# Shaping a minibinder against a bacterial sulfur carrier protein

The starting design is a 69-residue minibinder with one helix and three strands. It lays its first strand against the loops of a bacterial target, the sulfur carrier subunit of molybdopterin synthase.

Target: MSIPDVQDRGVRGPSSLHHREGTPCMNIVVRYYQKLREITGRSHEEHVMDTPGATVQDLVCRLVARYPELVHYKNSLLYARNDEYCEPTAQLADGDVVDLMPPFSGG

Starting design: EEEEEEEEADEKDYLRIKLILMKKLGIKNPNDFHIAFMERLEKGYWKVLVRYIKNGKEPFELMRIRIKQ

A model of the two together, with the target as the first chain:
């Protein structure tokens, strides 16, 4: 009965793009500054967060998992959300832009 | 050598930006003002995160500032 070609597509509706309703997905843009650009290889990156109530700290934990060298900055980074300073406990919303800023004189 | 000159210019830029912002914010004591982060966006244009004492609080404020040479 099962046809392998349709197992990834349980719903027939190519003309109707499926909403991911019921999943609180958030698209977050992360901007990397200074040494963080060298670590990640980019100046910015889009991330999808699908955890309800996800915070900036949760985002950073995922970034450290992807870019292990960020672990050295995890406790010293300063953050902005939508061009306004924020603490790592700030909750994220869809479309947020988060700046990761290494402290200037952390030396 | 050019990178060393860039690094020394960053130190001069730090001091210059600190003085300009203290004057703009009306802060006379340098111990009441600190630059926590700064990055050049383009020549003479900076993104700066500052922390300063005002009304018994010490808020962070993100600023963009243009400086002429």
């Amino acid at each position: 009965m099962s046809i392998p070609d349709v197992q990834d597509r349980g719903v027939r509706g190519p003309s109707s793009l499926h909403h991911r309703e019921g999943t609180p997905c958030m698209n977050i843009v992360v901007r990397y500054y200074q040494k963080l650009r060298e670590i990640t290889g980019r100046s910015h990156e889009e991330h999808v967060m699908d955890t309800p109530g996800a915070t900036v700290q949760d985002l950073v934990c995922r970034l450290v998992a992807r870019y292990p060298e960020l672990v050295h900055y995890k406790n010293s980074l300063l953050y902005a959300r939508n061009d306004e300073y924020c603490e790592p406990t700030a909750q994220l919303a869809d479309g947020d832009v988060v700046d990761l800023m290494p402290p200037f004189s952390g030396g | 050598e050019e990178e060393e000159e860039e690094e020394e210019a960053d130190e001069k830029d730090y001091l210059r930006i600190k003085l300009i912002l203290m004057k703009k914010l009306g802060i006379k004591n340098p111990n009441d003002f600190h630059i926590a982060f700064m990055e050049r966006l383009e020549k003479g244009y900076w993104k700066v995160l500052v922390r300063y004492i005002k009304n018994g609080k010490e808020p962070f404020e993100l600023m963009r500032i243009r400086i002429k040479q």

On the binder's first strand, A36 and M38 form backbone hydrogen bonds with target F104 and Q34, F37 rests against Y33, Q34, M101 and P102, and E39 pairs with target R37. From the helix, Y14 leans on F104. The other strands bring K47, L49, F60, L62 and R64 to a target surface that includes L78, Y85 and the acidic D83 and D99.

All structures and binding effects here are computed, not measured. Each step makes a few swaps in the binder and is compared with the parent sequence, the best design up to that point.

## 1. What does E6P/F60Y do?

Predicted affinity stays about level. Y60 keeps the old phenylalanine's contact with target Y85 and also reaches L78, while loop position 6 has no lasting contact either way. Elsewhere, binder R64 loses its salt bridge to D83 but also moves away from the like-charged R31. Neither swap is kept.

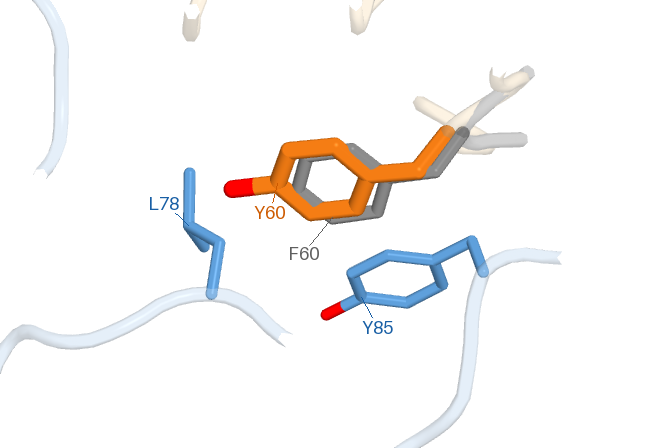
F60Y beside target L78 and Y85, with the old side chain in gray, the new one in orange and target residues in blue. Dashes in these pictures mark polar contacts in a single prediction; the text follows the consensus of the predictions, so the two can differ.

## 2. How does Y14M/E39K/R64S fare?

It comes out behind in the prediction and is dropped. M14 still lies against target F104, but S64 gives up the salt bridge to D83. Reversing the charge at 39 trades the links to target R37 and the Q34 backbone for a hydrogen bond to Y33 and a salt bridge to D99, close to the positive R31.

Binder K47 loses those very bonds to Y33 and D99, so the lysines may be competing for one site. A new contact between binder L49 and target M101 evidently does not compensate.

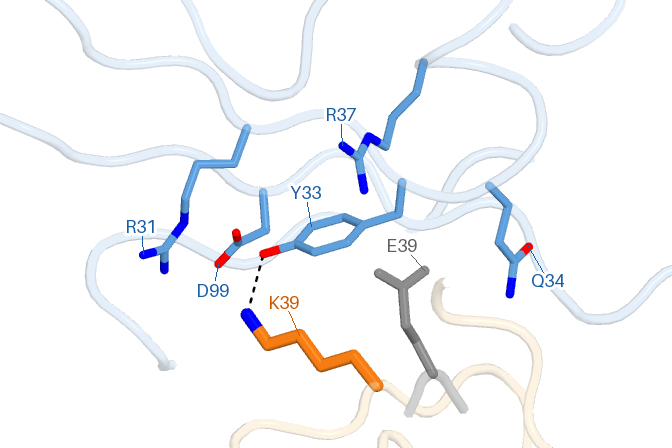
E39K with target R31, Y33, Q34, R37 and D99.

## 3. What happens with K12R/K18Q?

This variant is expected to be a weaker binder, so the parent sequence stands. Both positions are on the helix, and neither holds a contact with the target before or after. The interface offers no explanation.

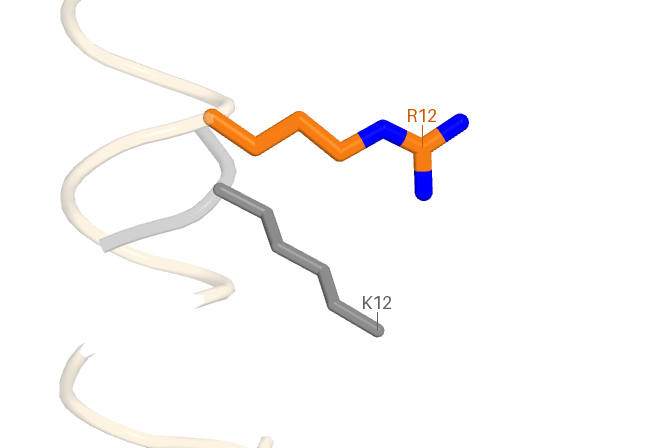
K12R, with no target residue near enough to draw.

## 4. Where does E39N/F60Y land?

Predicted affinity increases, and both swaps enter the parent sequence. N39 stays against target Y33 and hydrogen bonds to Q34, though the glutamate's salt bridge to R37 is gone. Y60 sits on Y85, as the phenylalanine did.

A short, neutral amide may suit a spot with both positive and negative target residues nearby. The level result with F60Y in step 1 points toward E39N as the useful swap, but neither is tested alone.

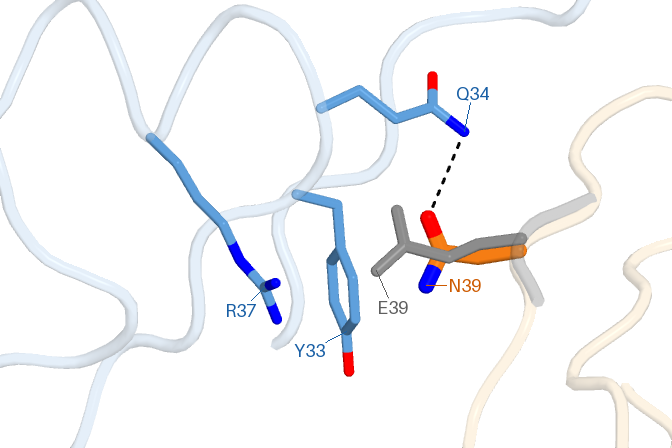
E39N with target Y33, Q34 and R37.

## 5. Does E7G/M38L/I67V change the picture?

The trio comes out ahead in the prediction and is carried forward. On the first strand, L38 preserves the backbone hydrogen bond to target Q34, which needs no particular side chain, but in this model it lacks the methionine's contact with F104. Helix position 7 and loop position 67 stay clear of the target. No added contact accounts for the gain.

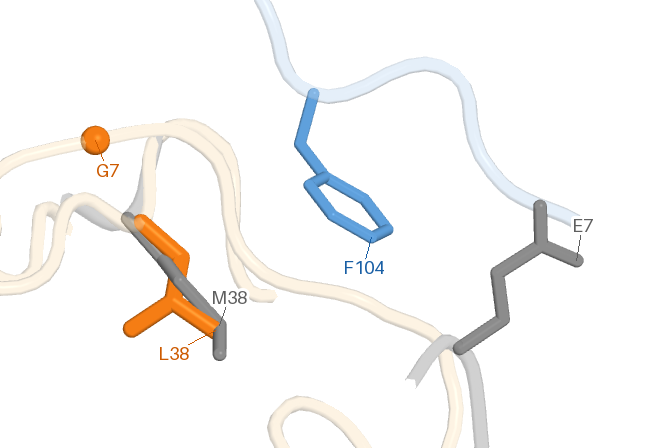
M38L and E7G, shown with target F104.

## 6. What comes of E6P/Y45R?

Predicted affinity decreases, and the pair is set aside. In the current parent sequence, E6 forms a salt bridge with target R37, which the uncharged proline only grazes. Position 45, on the second strand, engages nothing with either side chain, and binder R64 pairs with D83 again.

The lost bridge may contribute here, whereas E6 had none to lose in step 1. Y45R could also be responsible.

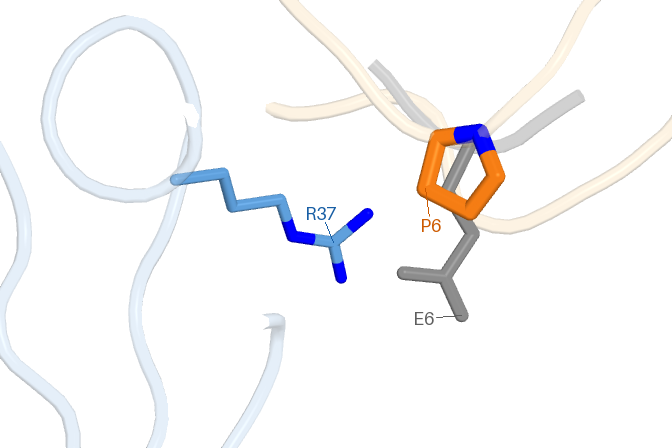
E6P with target R37.

## 7. What is the effect of Y60H/L62A?

The result is expected to be a much weaker binder and is not kept. In the parent sequence, these third-strand residues rest on the target, Y60 against L78 and Y85, and L62 against D83. Neither the smaller, more polar histidine nor the short alanine holds a contact, and the binder adopts a different pose. Hydrophobic bulk along this strand probably helps seat it.

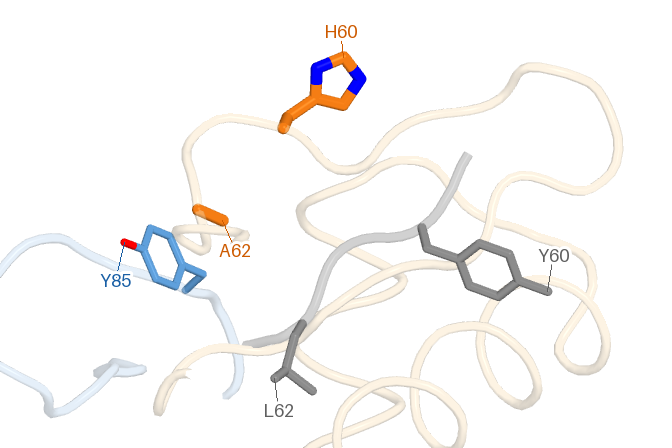
L62A and Y60H with target Y85, the old binder overlaid on the new pose.

## 8. How does F37L/L49V compare?

It falls far behind in the prediction and is discarded. Binder F37 had been nestled against target Y33, M101 and P102, and L49 against L78 and Y85. With both side chains smaller, the model cannot place the binder reliably, so there are no new contacts to read. A plausible inference is that the pair leaves the hydrophobic center of the interface underfilled.

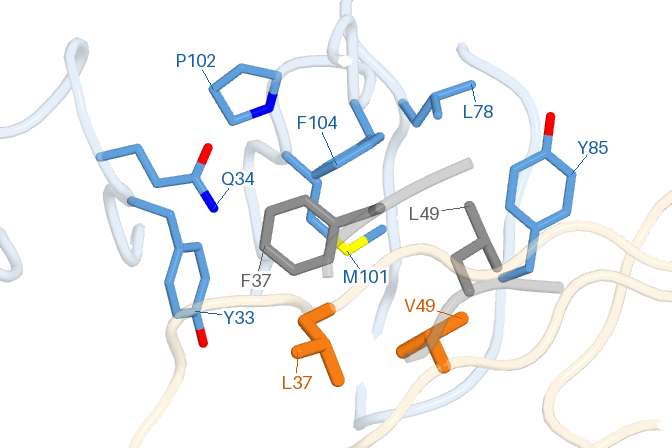
F37L and L49V overlaid on the earlier design's pose, with target Y33, Q34, L78, Y85, M101, P102 and F104.

## 9. And A9Y/L62W?

Predicted affinity decreases sharply, leaving the parent sequence unchanged. A9, on the helix, had just brushed target F104, while L62 lay against D83. With large aromatic rings at both sites, no dependable binding arrangement emerges. Crowding is a reasonable guess, though either ring could be the cause.

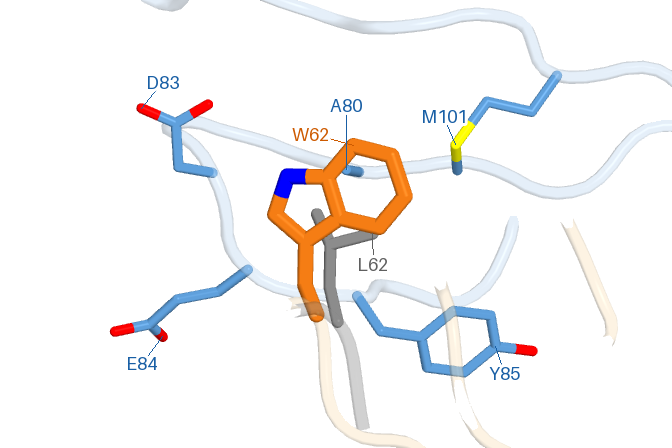
L62W with target A80, D83, E84, Y85 and M101.

## 10. What does E11D/F37Y bring?

This design is expected to be a far weaker binder, and neither swap survives. Y37 still touches target M101 and P102 but loses Y33. On the helix, D11 skims F104 and G106, where the glutamate had no regular contact. Binder R64 also pairs with D83.

Tyrosine adds only a hydroxyl to phenylalanine, but a snug, largely nonpolar site may have neither room nor a partner for it. Together with step 8, this suggests position 37 is selective, although both steps include another swap.

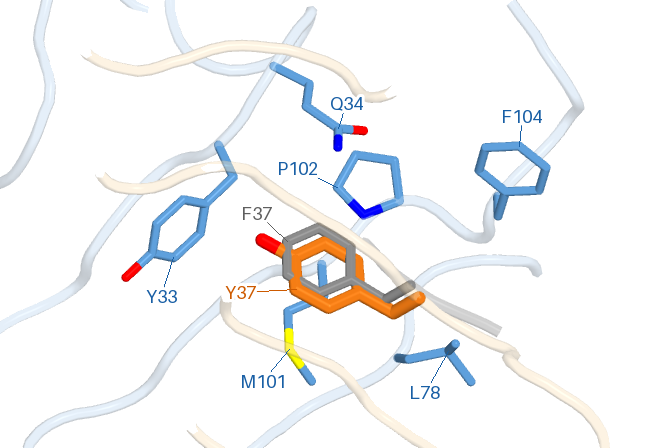
F37Y with target Y33, Q34, L78, M101, P102 and F104.

## 11. How does A9L/K47Q/L62A turn out?

The prediction puts it far behind the parent sequence, which stays. K47, on the second strand, had hydrogen bonded to target Y33 and formed salt bridges with D83 and D99. Neutral Q47 makes only glancing contact with Y33, D99 and M101. A62 touches E84 in place of D83, L9 loses the alanine's faint contact with F104, and binder E8 leaves Q34.

Losing the lysine's charge is a likely cost, even with binder R64 reaching D83. However, L62A also appears in the large decline of step 7 and may share the blame.

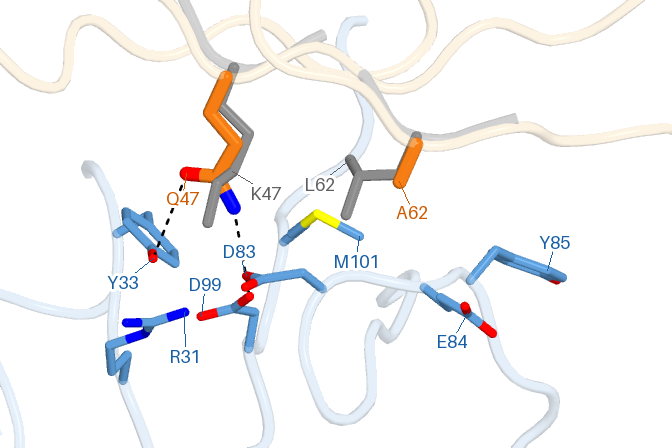
K47Q and L62A with target R31, Y33, D83, E84, Y85, D99 and M101.

## 12. What follows from Y14L/K23R?

The variant is expected to be a stronger binder and becomes the parent sequence. L14 takes over the tyrosine's contact with target F104, and binder I35 now meets that ring too. R64 pairs with D83, near R31, while binder E6 and E8 let go of target R37 and Q34. R23, further along the helix, stays off the target as the lysine did.

The compact leucine may let the helix and first strand close around F104, though a contribution from K23R cannot be excluded.

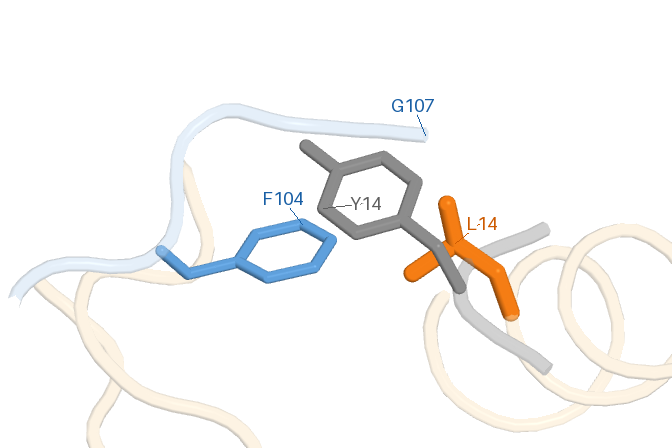
Y14L with target F104 and G107.

## 13. What difference does E5L/A36L/Y52F make?

Predicted affinity decreases, so these swaps are left out. L5 adds a loop contact with target Q34, L36 retains the backbone hydrogen bond to F104, and second-strand position 52 remains out of contact. The contacts do not explain the decline, a reminder that touching more of the target need not improve a prediction.

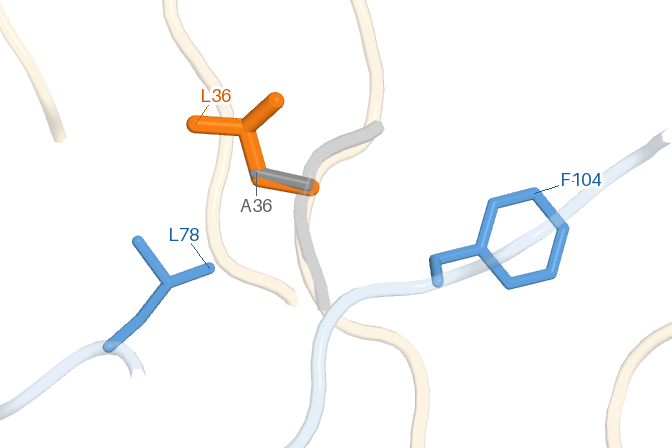
A36L with target L78 and F104.

## 14. Does E58T/I65V matter?

It comes out behind in the prediction and is not adopted. Position 58 lies in a loop and 65 on the third strand, and neither engages the target with the old or the new side chain. Any cause is probably indirect.

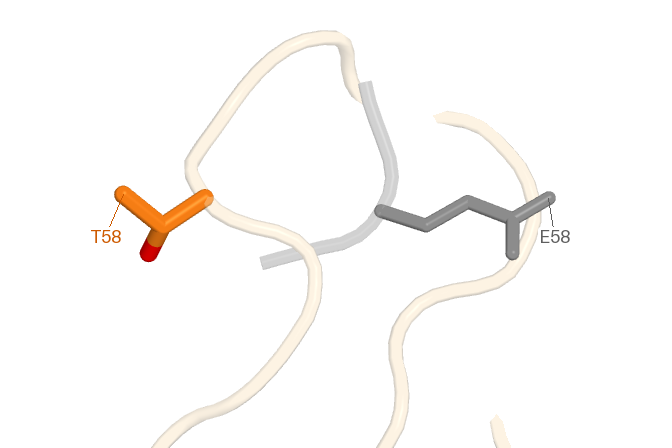
E58T with the old binder overlaid on the new pose and no target residue in drawing range.

## 15. What about E2P/E3K?

Predicted affinity is essentially unchanged, and the parent sequence is retained. Both residues sit in the binder's opening loop, with no persistent target contact before or after. Binder R64 drifts from D83 and R31, as in step 1, again with no evident net cost.

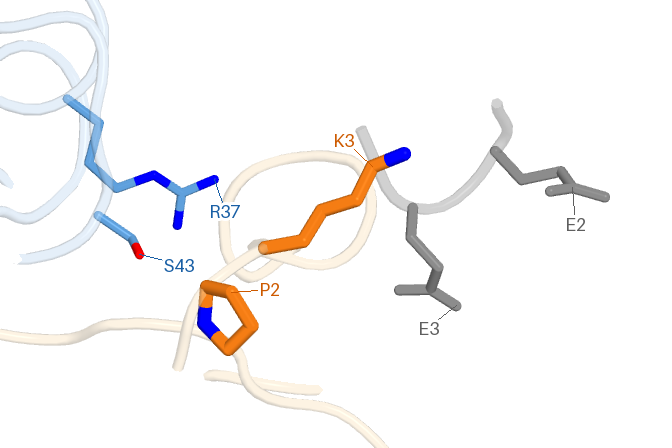
E3K and E2P with target R37 and S43, the old binder overlaid on the new pose.

## 16. Where does E11L/L14Q/K47E end up?

It lands far behind in the prediction and is dropped. E47 puts a negative charge beside target D83 and D99, replacing the lysine's salt bridges with repulsion and losing its hydrogen bond to Y33. Q14 still touches F104, but with a more polar side chain, and position 11 remains off the target. The charge reversal is the likeliest cause, consistent with step 11, though it is not isolated.

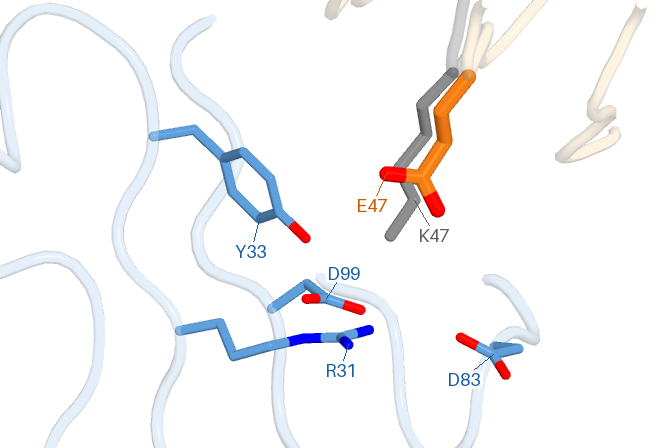
K47E with target R31, Y33, D83 and D99.

## The resulting design

The best design is the one from step 12, carrying E7G/Y14L/K23R/M38L/E39N/F60Y/I67V. It is expected to be a far stronger binder than the start, and its interface is modelled with confidence.

Final design: EEEEEEGEADEKDLLRIKLILMRKLGIKNPNDFHIAFLNRLEKGYWKVLVRYIKNGKEPYELMRIRVKQ

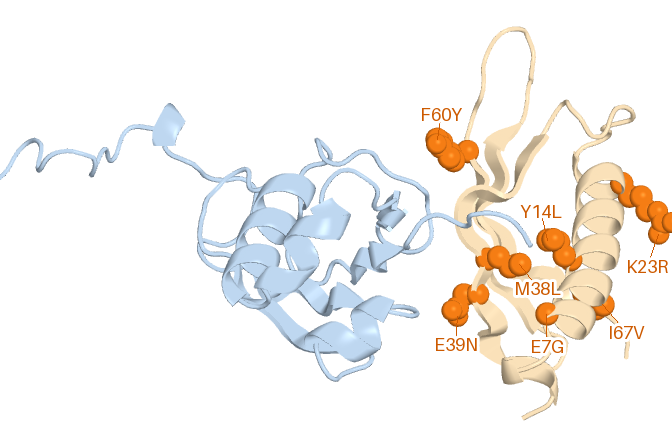
The whole final complex, with the target in pale blue, the binder in pale orange and side chains that differ from the start as orange spheres.

## What this target wants

The predictions favor a first strand that hydrogen bonds to target F104 and Q34 through the backbone at binder positions 36 and 38. In the final model, binder L14, I35 and L38 gather around F104, while F37 sits against Y33, M101 and P102. Binder L49 and the aromatic Y60 cover target L78 and Y85, and the medium-sized L62 rests on D83.

Among the polar positions, they favor lysine at binder 47, facing target D83, D99 and Y33 despite the nearby R31, and a neutral asparagine at 39 beside Q34. Binder R64's salt bridge comes and goes in both favored and disfavored designs, so it looks secondary.

Since the swaps come in groups, the cautions are inferences too. The predictions disfavor designs that remove or reverse the charge at 47, put another lysine at 39, replace F37 with leucine or tyrosine, shrink 49 or 60, or make 62 much smaller or larger. Even mild swaps away from the interface can lower predicted affinity, so they deserve checking as well.